Mutating a minibinder against a Leifsonia IrrE-like protein

The target was an IrrE N-terminal-like domain-containing protein from Leifsonia, possibly a single domain of the full protein. Its binding site combined methionines on a helix, nonpolar residues on neighboring strands and loops, and several positively charged arginines.

Target sequence: MTGADMRFLMGVAASMGLRVHGAYLPSGEFGYYSPDEDRIYFDLTLTPFERRCTVAHELGHAYYGHRSDSEQNERIADSYAAELLIDPVEYAAAEQISDDIEFLADELCVVPTLIEHYRLHCLQRLGQRTYSTRPQGRFSNALARRIS

Starting minibinder, 71 residues: SVEYALEFYRERIEYAAGEGDEDLLKEALEEAIDFAEKQVEDPEQKAELLTMYRAWLGMTPAEVDAALAAQ

Computed backbone of the complex, before any changes:
Amino acid sequence: MTGADMRFLMGVAASMGLRVHGAYLPSGEFGYYSPDEDRIYFDLTLTPFERRCTVAHELGHAYYGHRSDSEQNERIADSYAAELLIDPVEYAAAEQISDDIEFLADELCVVPTLIEHYRLHCLQRLGQRTYSTRPQGRFSNALARRIS
Amino acid sequence: SVEYALEFYRERIEYAAGEGDEDLLKEALEEAIDFAEKQVEDPEQKAELLTMYRAWLGMTPAEVDAALAAQ
């Protein structure tokens, strides 16, 4: 386990002045960030892995102050989630066993699309930067994301 | 599923109790109670959850934390 449980994510949310709430959301909606309420909502039907990734993605929107749905904002939120949830040391160890996306997702306790995003967008950046917060994502919450 | 949601509410209660935050714990318990009343269909499970959550409303965060550890 990566050690990134909901307690950790609630602590990150609290550092931004936010609360994490569950609700039954409209069909296809995984979660959303509500800046006017200082809240992150996730759909209560999500699996634990889906919930972790969704909340981390919405924290990305909050961290960057996103107030609209755009492709760029979604990519940024996905990179935030991937870097928050995926430890590069643990990723490297898991990849030595298998580079299969489903294996990596299961091993690292995230959804497969976040592994795909991490490989494509985050690994190159981490190889050239100090380990800190960082952006660019494609975790697909777009289906759930009709904010307006 | 109901079980995934119940896991979340337990994690939220654990977080609030571990932080020692009375207001946060009260909020977490009240929302867990509301969820159990509205969404848990099995009458035995519902009764057990509500009894537990309501008892915890009368406790300090430290007492709730200890009760969670005893389970």

All structures and binding effects described here were computed, not observed in experiments.

The starting binder met the site with two helices. On the first, Phe8 lay against target Met6, Met10, Val20, Phe42 and Arg51, while Tyr15 covered target Arg7, Met10 and Gly11. On the second, Glu27 formed a salt bridge with target Arg19, Glu31 hydrogen-bonded to target His21, and Phe35 rested on target Tyr24 and Leu44. Each mutant was made from, and compared with, the parent sequence, meaning the best design up to that point.

The first mutant, Val2Met, left predicted binding essentially unchanged and was not kept. Neither side chain held a lasting contact with the target from this binder loop position, although binder Phe8 lost touch with target Met6.

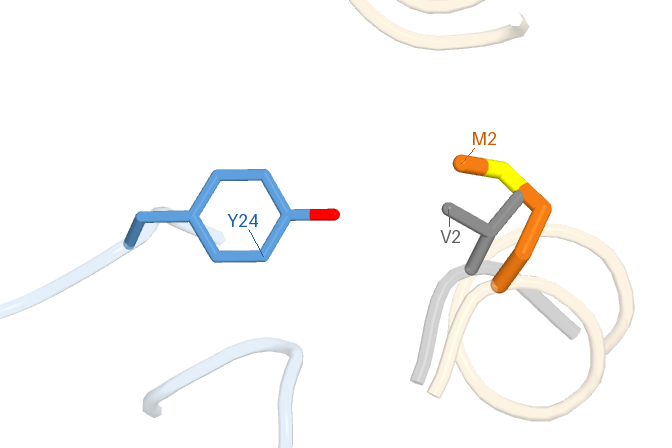
Binder Val2Met near target Tyr24, with the old side chain in gray, the new one in orange and the target in blue. In every panel, a dashed line is a polar contact in that particular model; some don't hold up in repeat predictions, and the text doesn't count them.

Arg12Val with Phe35Leu was predicted to diminish binding. On the first helix, valine still reached target Met10, but on the second, leucine held target Tyr24 and let go of Leu44. Binder Phe8 also slipped off target Met10. The lost nonpolar packing may have outweighed the salt bridges that appeared elsewhere.

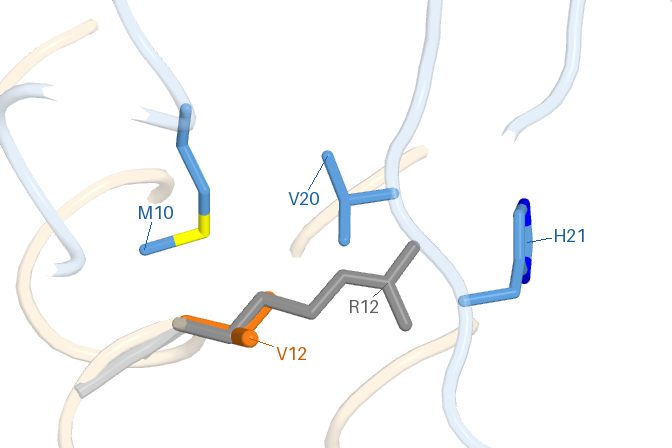
Binder Arg12Val with target Met10, Val20 and His21.

Combining Tyr4Phe and Arg12Tyr made no appreciable difference to predicted binding, so the parent sequence stayed. Near the start of the first helix, Phe4 gave up target Leu46 but retained Thr47, Pro48 and the backbone hydrogen bond to Arg51. Binder Tyr12 lay on target Met10 as arginine had, so much of the interface was preserved.

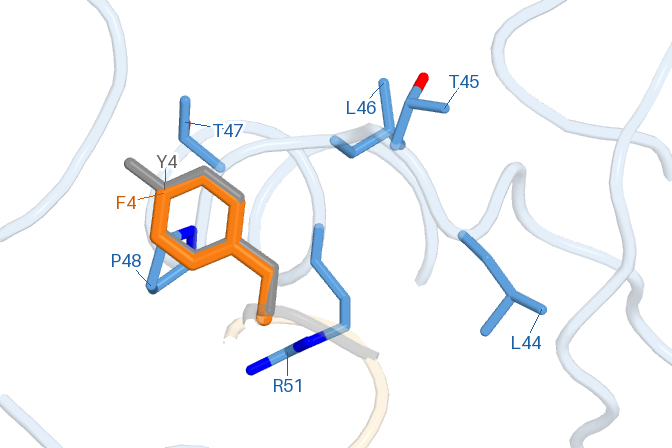
Binder Tyr4Phe with target Leu44 through Pro48 and Arg51.

The mutant carrying Phe8Val and Glu19Asp was a far poorer predicted binder, and it could not be placed reliably on the target. Binder Glu19 had only grazed target Arg7, whereas Phe8 had filled the nonpolar center of the site. A valine too short to span that patch was the likelier cause, though neither mutation was tested alone.

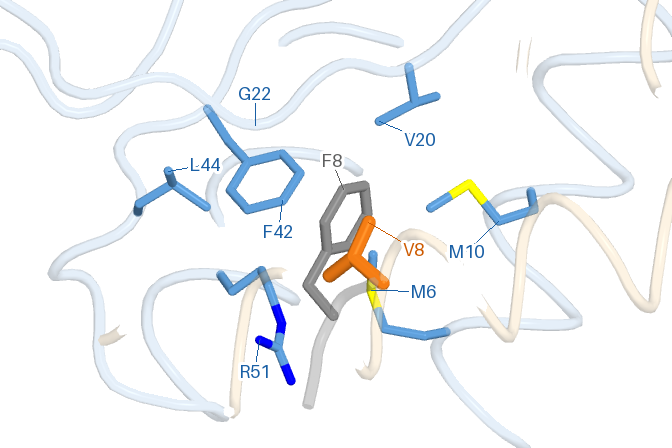
Binder Phe8Val among target residues including Met6, Met10, Val20 and Phe42.

Phe8Arg with Tyr15Phe was predicted to bind much worse, again with no trustworthy binding geometry. Binder position 15 lost only a hydroxyl. Position 8, however, now offered a positive charge to a greasy patch beside target Arg51, and burying a charge without a partner is generally costly.

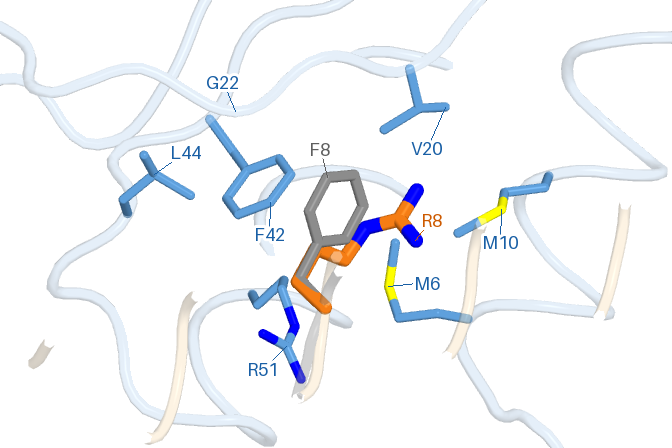
Binder Phe8Arg, laid onto the parent's pose, with target residues including Met6, Met10, Phe42 and Arg51.

Pairing Tyr15Phe with Glu27Met made the design less likely to bind, by the model. Phe15 stayed on target Met10 and Gly11 but no longer met Arg7. On the second helix, Met27 leaned on target His21 in place of the glutamate's salt bridge to Arg19. Both mutations removed a polar group near a target arginine, and either could have mattered.

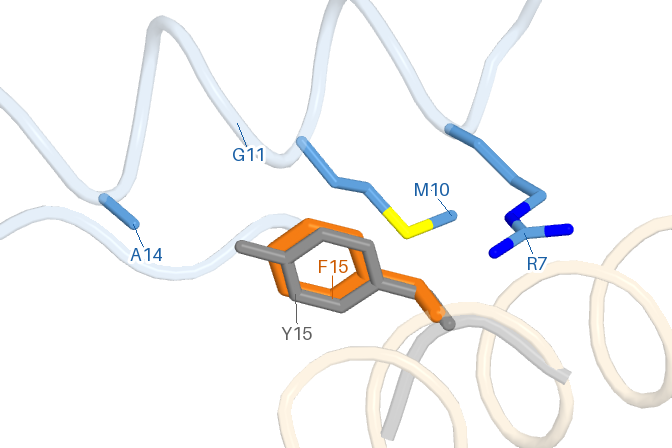
Binder Tyr15Phe with target Arg7, Met10, Gly11 and Ala14.

Phe8Trp with Leu24Glu was predicted to boost binding, and this mutant became the parent sequence. Tryptophan kept target Met6, Met10, Val20 and Phe42 and reached His21 instead of Arg51. On the second helix, Glu24 still lay against target Arg19 and added a salt bridge to it. Nearby charges rearranged: binder Asp21 also paired with target Arg19, binder Glu27 switched to target Arg39, and binder Glu11 lost its bridge to target Arg51. The broader ring, the new charge pairing or both could have produced the gain.

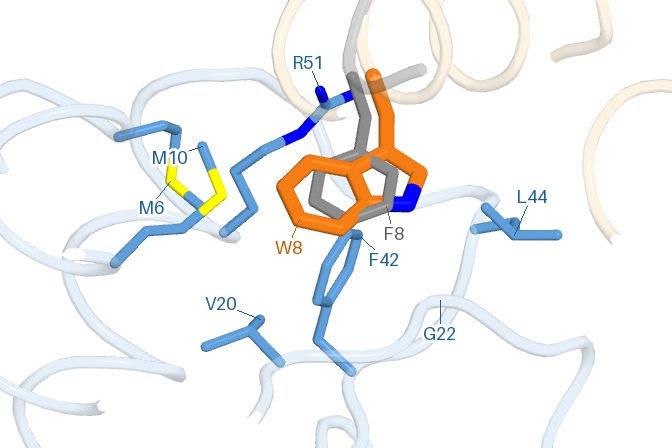
Binder Phe8Trp among target residues including Met6, Met10, Val20 and Phe42.

Glu27Lys alone gave a poorer predicted binder. The salt bridge to target Arg39 disappeared, and lysine found no stable partner. This single mutation suggested that a negative charge suited the part of the second helix facing the target's arginines.

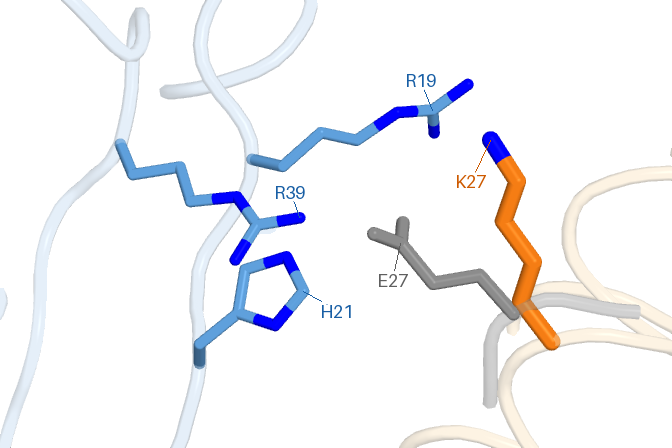
Binder Glu27Lys with target Arg19, His21 and Arg39.

With Asp23Ala, the design was predicted to bind about as well as before, and the parent sequence was retained. Neither residue engaged the target steadily from this second-helix position, so removing the charge broke no interface pairing.

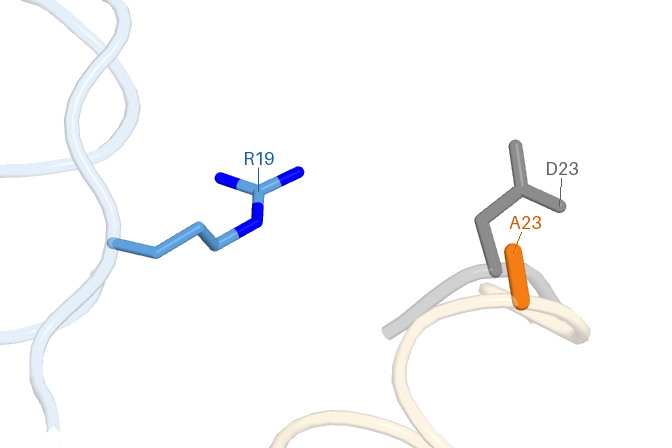
Binder Asp23Ala near target Arg19.

Tyr9Arg and Glu11His together were predicted to diminish binding sharply. On the first helix, Arg9 brushed target Gly22 and Leu44 as tyrosine had, while His11 kept target Met6 and added Gly3. Elsewhere, binder Phe35 lost target Leu44 and binder Trp8 gained target Gly22. These modest shifts did not explain so large a drop, although making the binder more positive may have been unfavorable at an arginine-rich site.

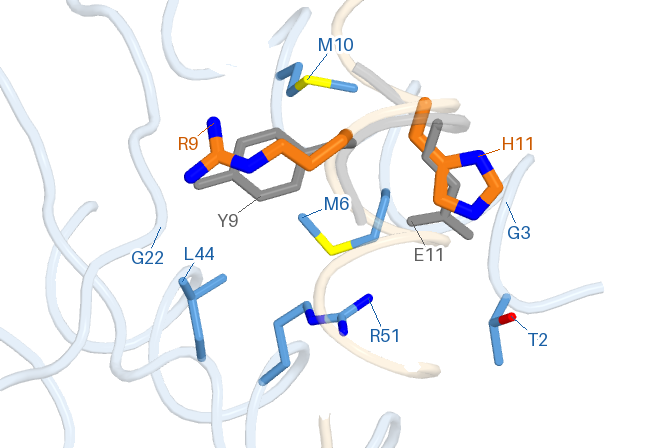
Binder Glu11His and Tyr9Arg with target residues including Gly3, Met6, Gly22 and Leu44.

The Arg12Ala and Glu31Asp mutant was predicted to bind worse. Binder Arg12 had made only glancing contacts in this parent, and alanine merely skimmed target Met10. Asp31, one methylene shorter than glutamate, lost the hydrogen bond to target His21, plausibly for lack of reach. Binder Glu27 also replaced Glu24 in pairing with target Arg19.

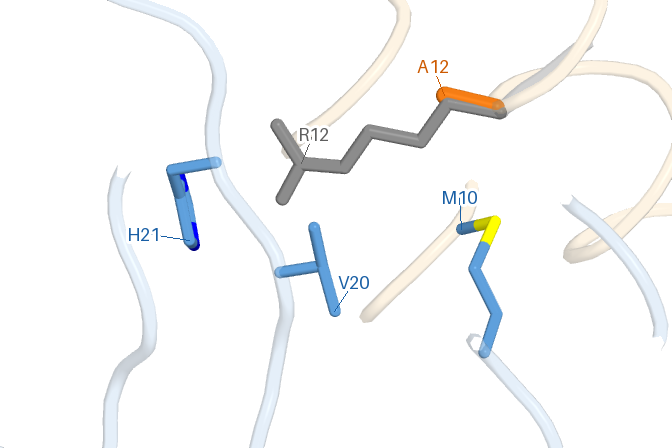
Binder Arg12Ala with target Met10, Val20 and His21.

Asp23Glu had little effect on predicted binding and was not carried forward. The longer acid still found no regular partner on the target. Binder Glu11 picked up packing and a hydrogen bond at the backbone of target Gly3, without evident benefit.

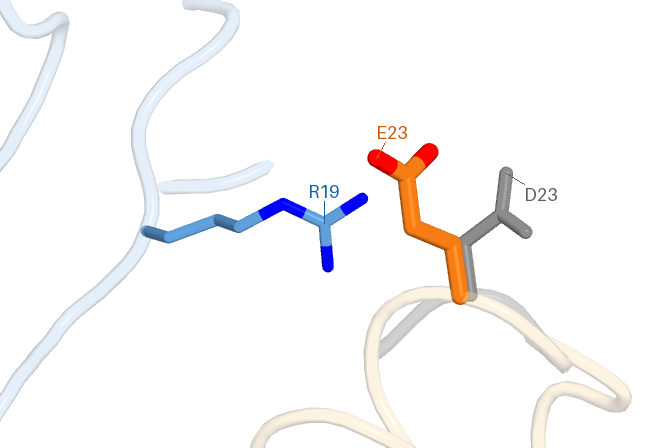
Binder Asp23Glu near target Arg19.

Phe35His produced a better predicted binder and entered the parent sequence. Phenylalanine had rested on target Tyr24 and Leu44. Histidine gave up the leucine but both packed against the tyrosine and hydrogen-bonded to it. Because this mutation came alone, the gain was attributable to it, probably because a polar ring could complement both the ring and the polar groups of the target tyrosine.

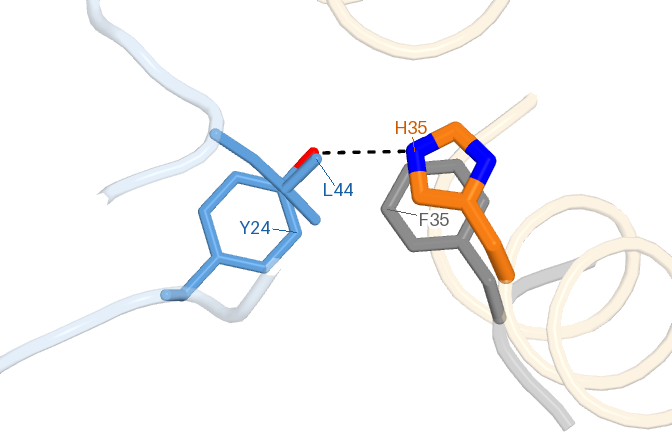
Binder Phe35His with target Tyr24 and Leu44.

Adding Glu11Arg and Asp23Pro left the design less likely to bind, by the model. Arg11 lost the glutamate's packing on target Met6 and only grazed Met10, while Pro23 made no lasting contact. A salt bridge from binder Glu7 to target Arg51 did not compensate. Charge reversal near a positive site, or proline's tendency to disturb a helix, could have been responsible.

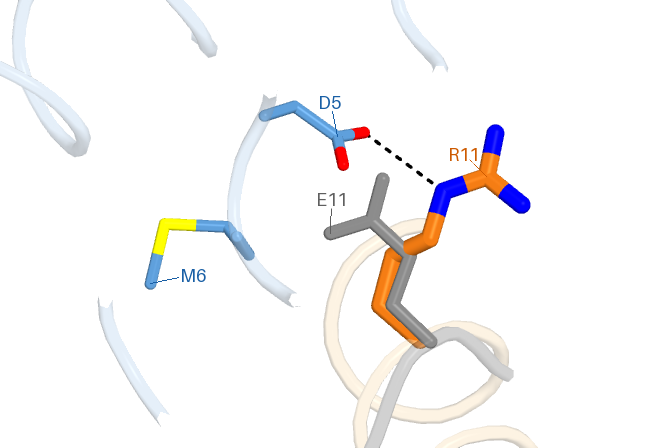
Binder Glu11Arg with target Asp5 and Met6.

The mutant with Ala5Pro and Glu24Leu was predicted to bind better and became the parent sequence. Pro5 sat on target Leu44 as alanine had, near the start of the first helix, where proline is more easily accommodated. The restored Leu24 lay along target Arg19, which lost its salt bridges to binder positions 21 and 24 and paired with binder Glu27. Binder Arg12 gained a hydrogen bond to the backbone of target Val20. Neither mutation could be credited alone, but the acid at position 24 appeared dispensable.

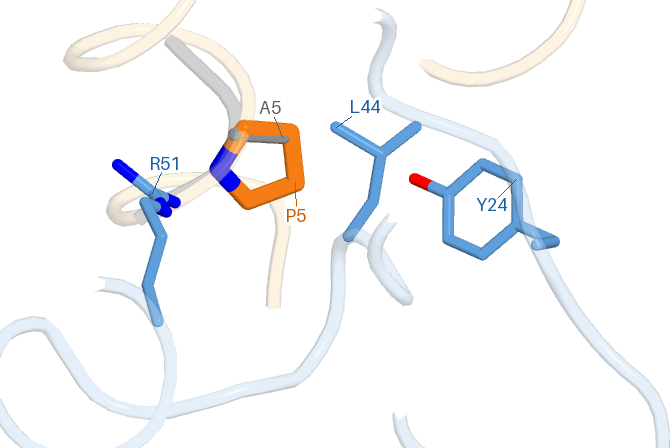
Binder Ala5Pro with target Tyr24, Leu44 and Arg51.

Ala47Glu was neutral for predicted binding and was not adopted. The position lay on the binder's third helix, where neither alanine nor glutamate engaged the target.

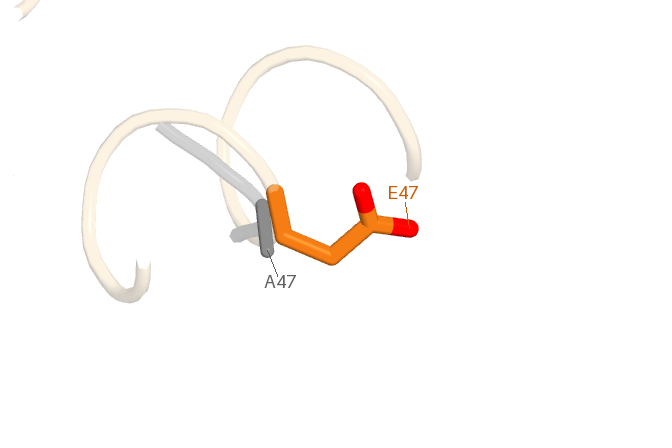
Binder Ala47Glu, with no target residue close enough to be drawn.

After Tyr4Leu, predicted binding stayed about level, and the parent sequence was unchanged. Leucine lost target Thr47 but kept Pro48 and the backbone hydrogen bond to Arg51. A bond made through the backbone needs no particular side chain, which may explain this position's tolerance.

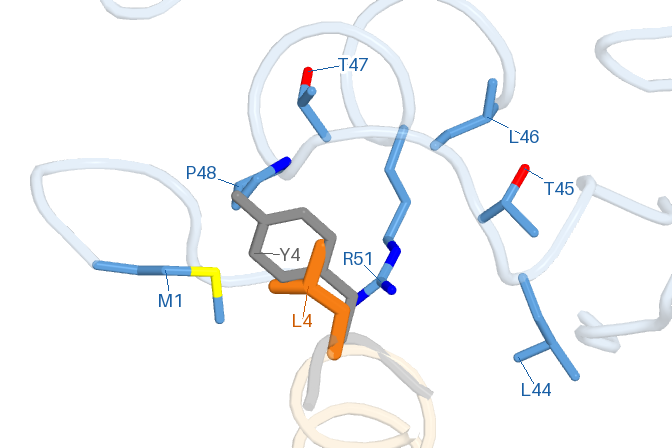
Binder Tyr4Leu with target residues including Thr47, Pro48 and Arg51.

Arg12Glu with Glu14Lys made the design far less likely to bind, by the model, and no dependable complex emerged. In the parent, Arg12 had lain on target Met10 and bonded to the backbone of Val20, while Glu14, also on the first helix, had formed a salt bridge with target Arg7. A glutamate side chain could not donate that hydrogen bond, and lysine would be expected to repel the arginine, so either reversal may have contributed.

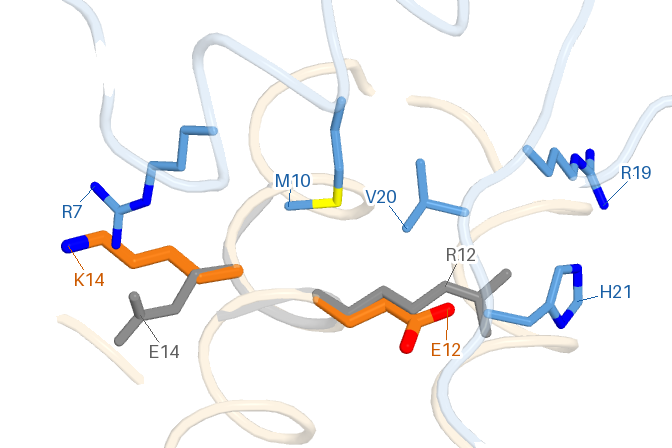
Binder Arg12Glu and Glu14Lys, laid onto the parent's pose, with target Arg7, Met10, Arg19, Val20 and His21.

The best design overall carried Ala5Pro, Phe8Trp and Phe35His, with position 24 back at its original leucine. It was predicted to bind far better than the starting design, and its interface was modelled with confidence.

Final sequence: SVEYPLEWYRERIEYAAGEGDEDLLKEALEEAIDHAEKQVEDPEQKAELLTMYRAWLGMTPAEVDAALAAQ

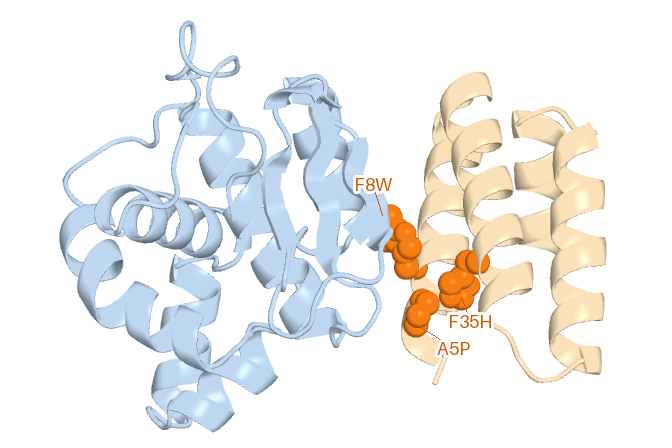
The final complex, with the target in pale blue, the binder in pale orange and the side chains that differ from the start as orange spheres.

For this target, the predictions favored a large aromatic residue at binder position 8, with tryptophan covering target Met6, Met10, Val20, His21, Phe42 and Leu44. Around it, binder Pro5 and Tyr9 rested on target Leu44, and binder Tyr15 covered target Arg7, Met10 and Gly11. At binder position 35, they favored histidine, a ring able to hydrogen-bond to target Tyr24. The preferred polar contacts came from binder glutamates, at position 27 facing target Arg19 and Arg39, at 14 facing target Arg7 and at 31 reaching target His21. Binder position 12 seemed to suit a large side chain, arginine or tyrosine, over target Met10, while positions 2, 4, 23 and 47 tolerated the single mutations tried.

The predictions disfavored lysine at binder position 27. With the caution that the other evidence came from paired mutations, they also argued against a small or charged residue at position 8, shorter side chains at 12 and 31, proline at 23, and added positive charge at 9, 11 or 14, on the helix presented to this arginine-rich site.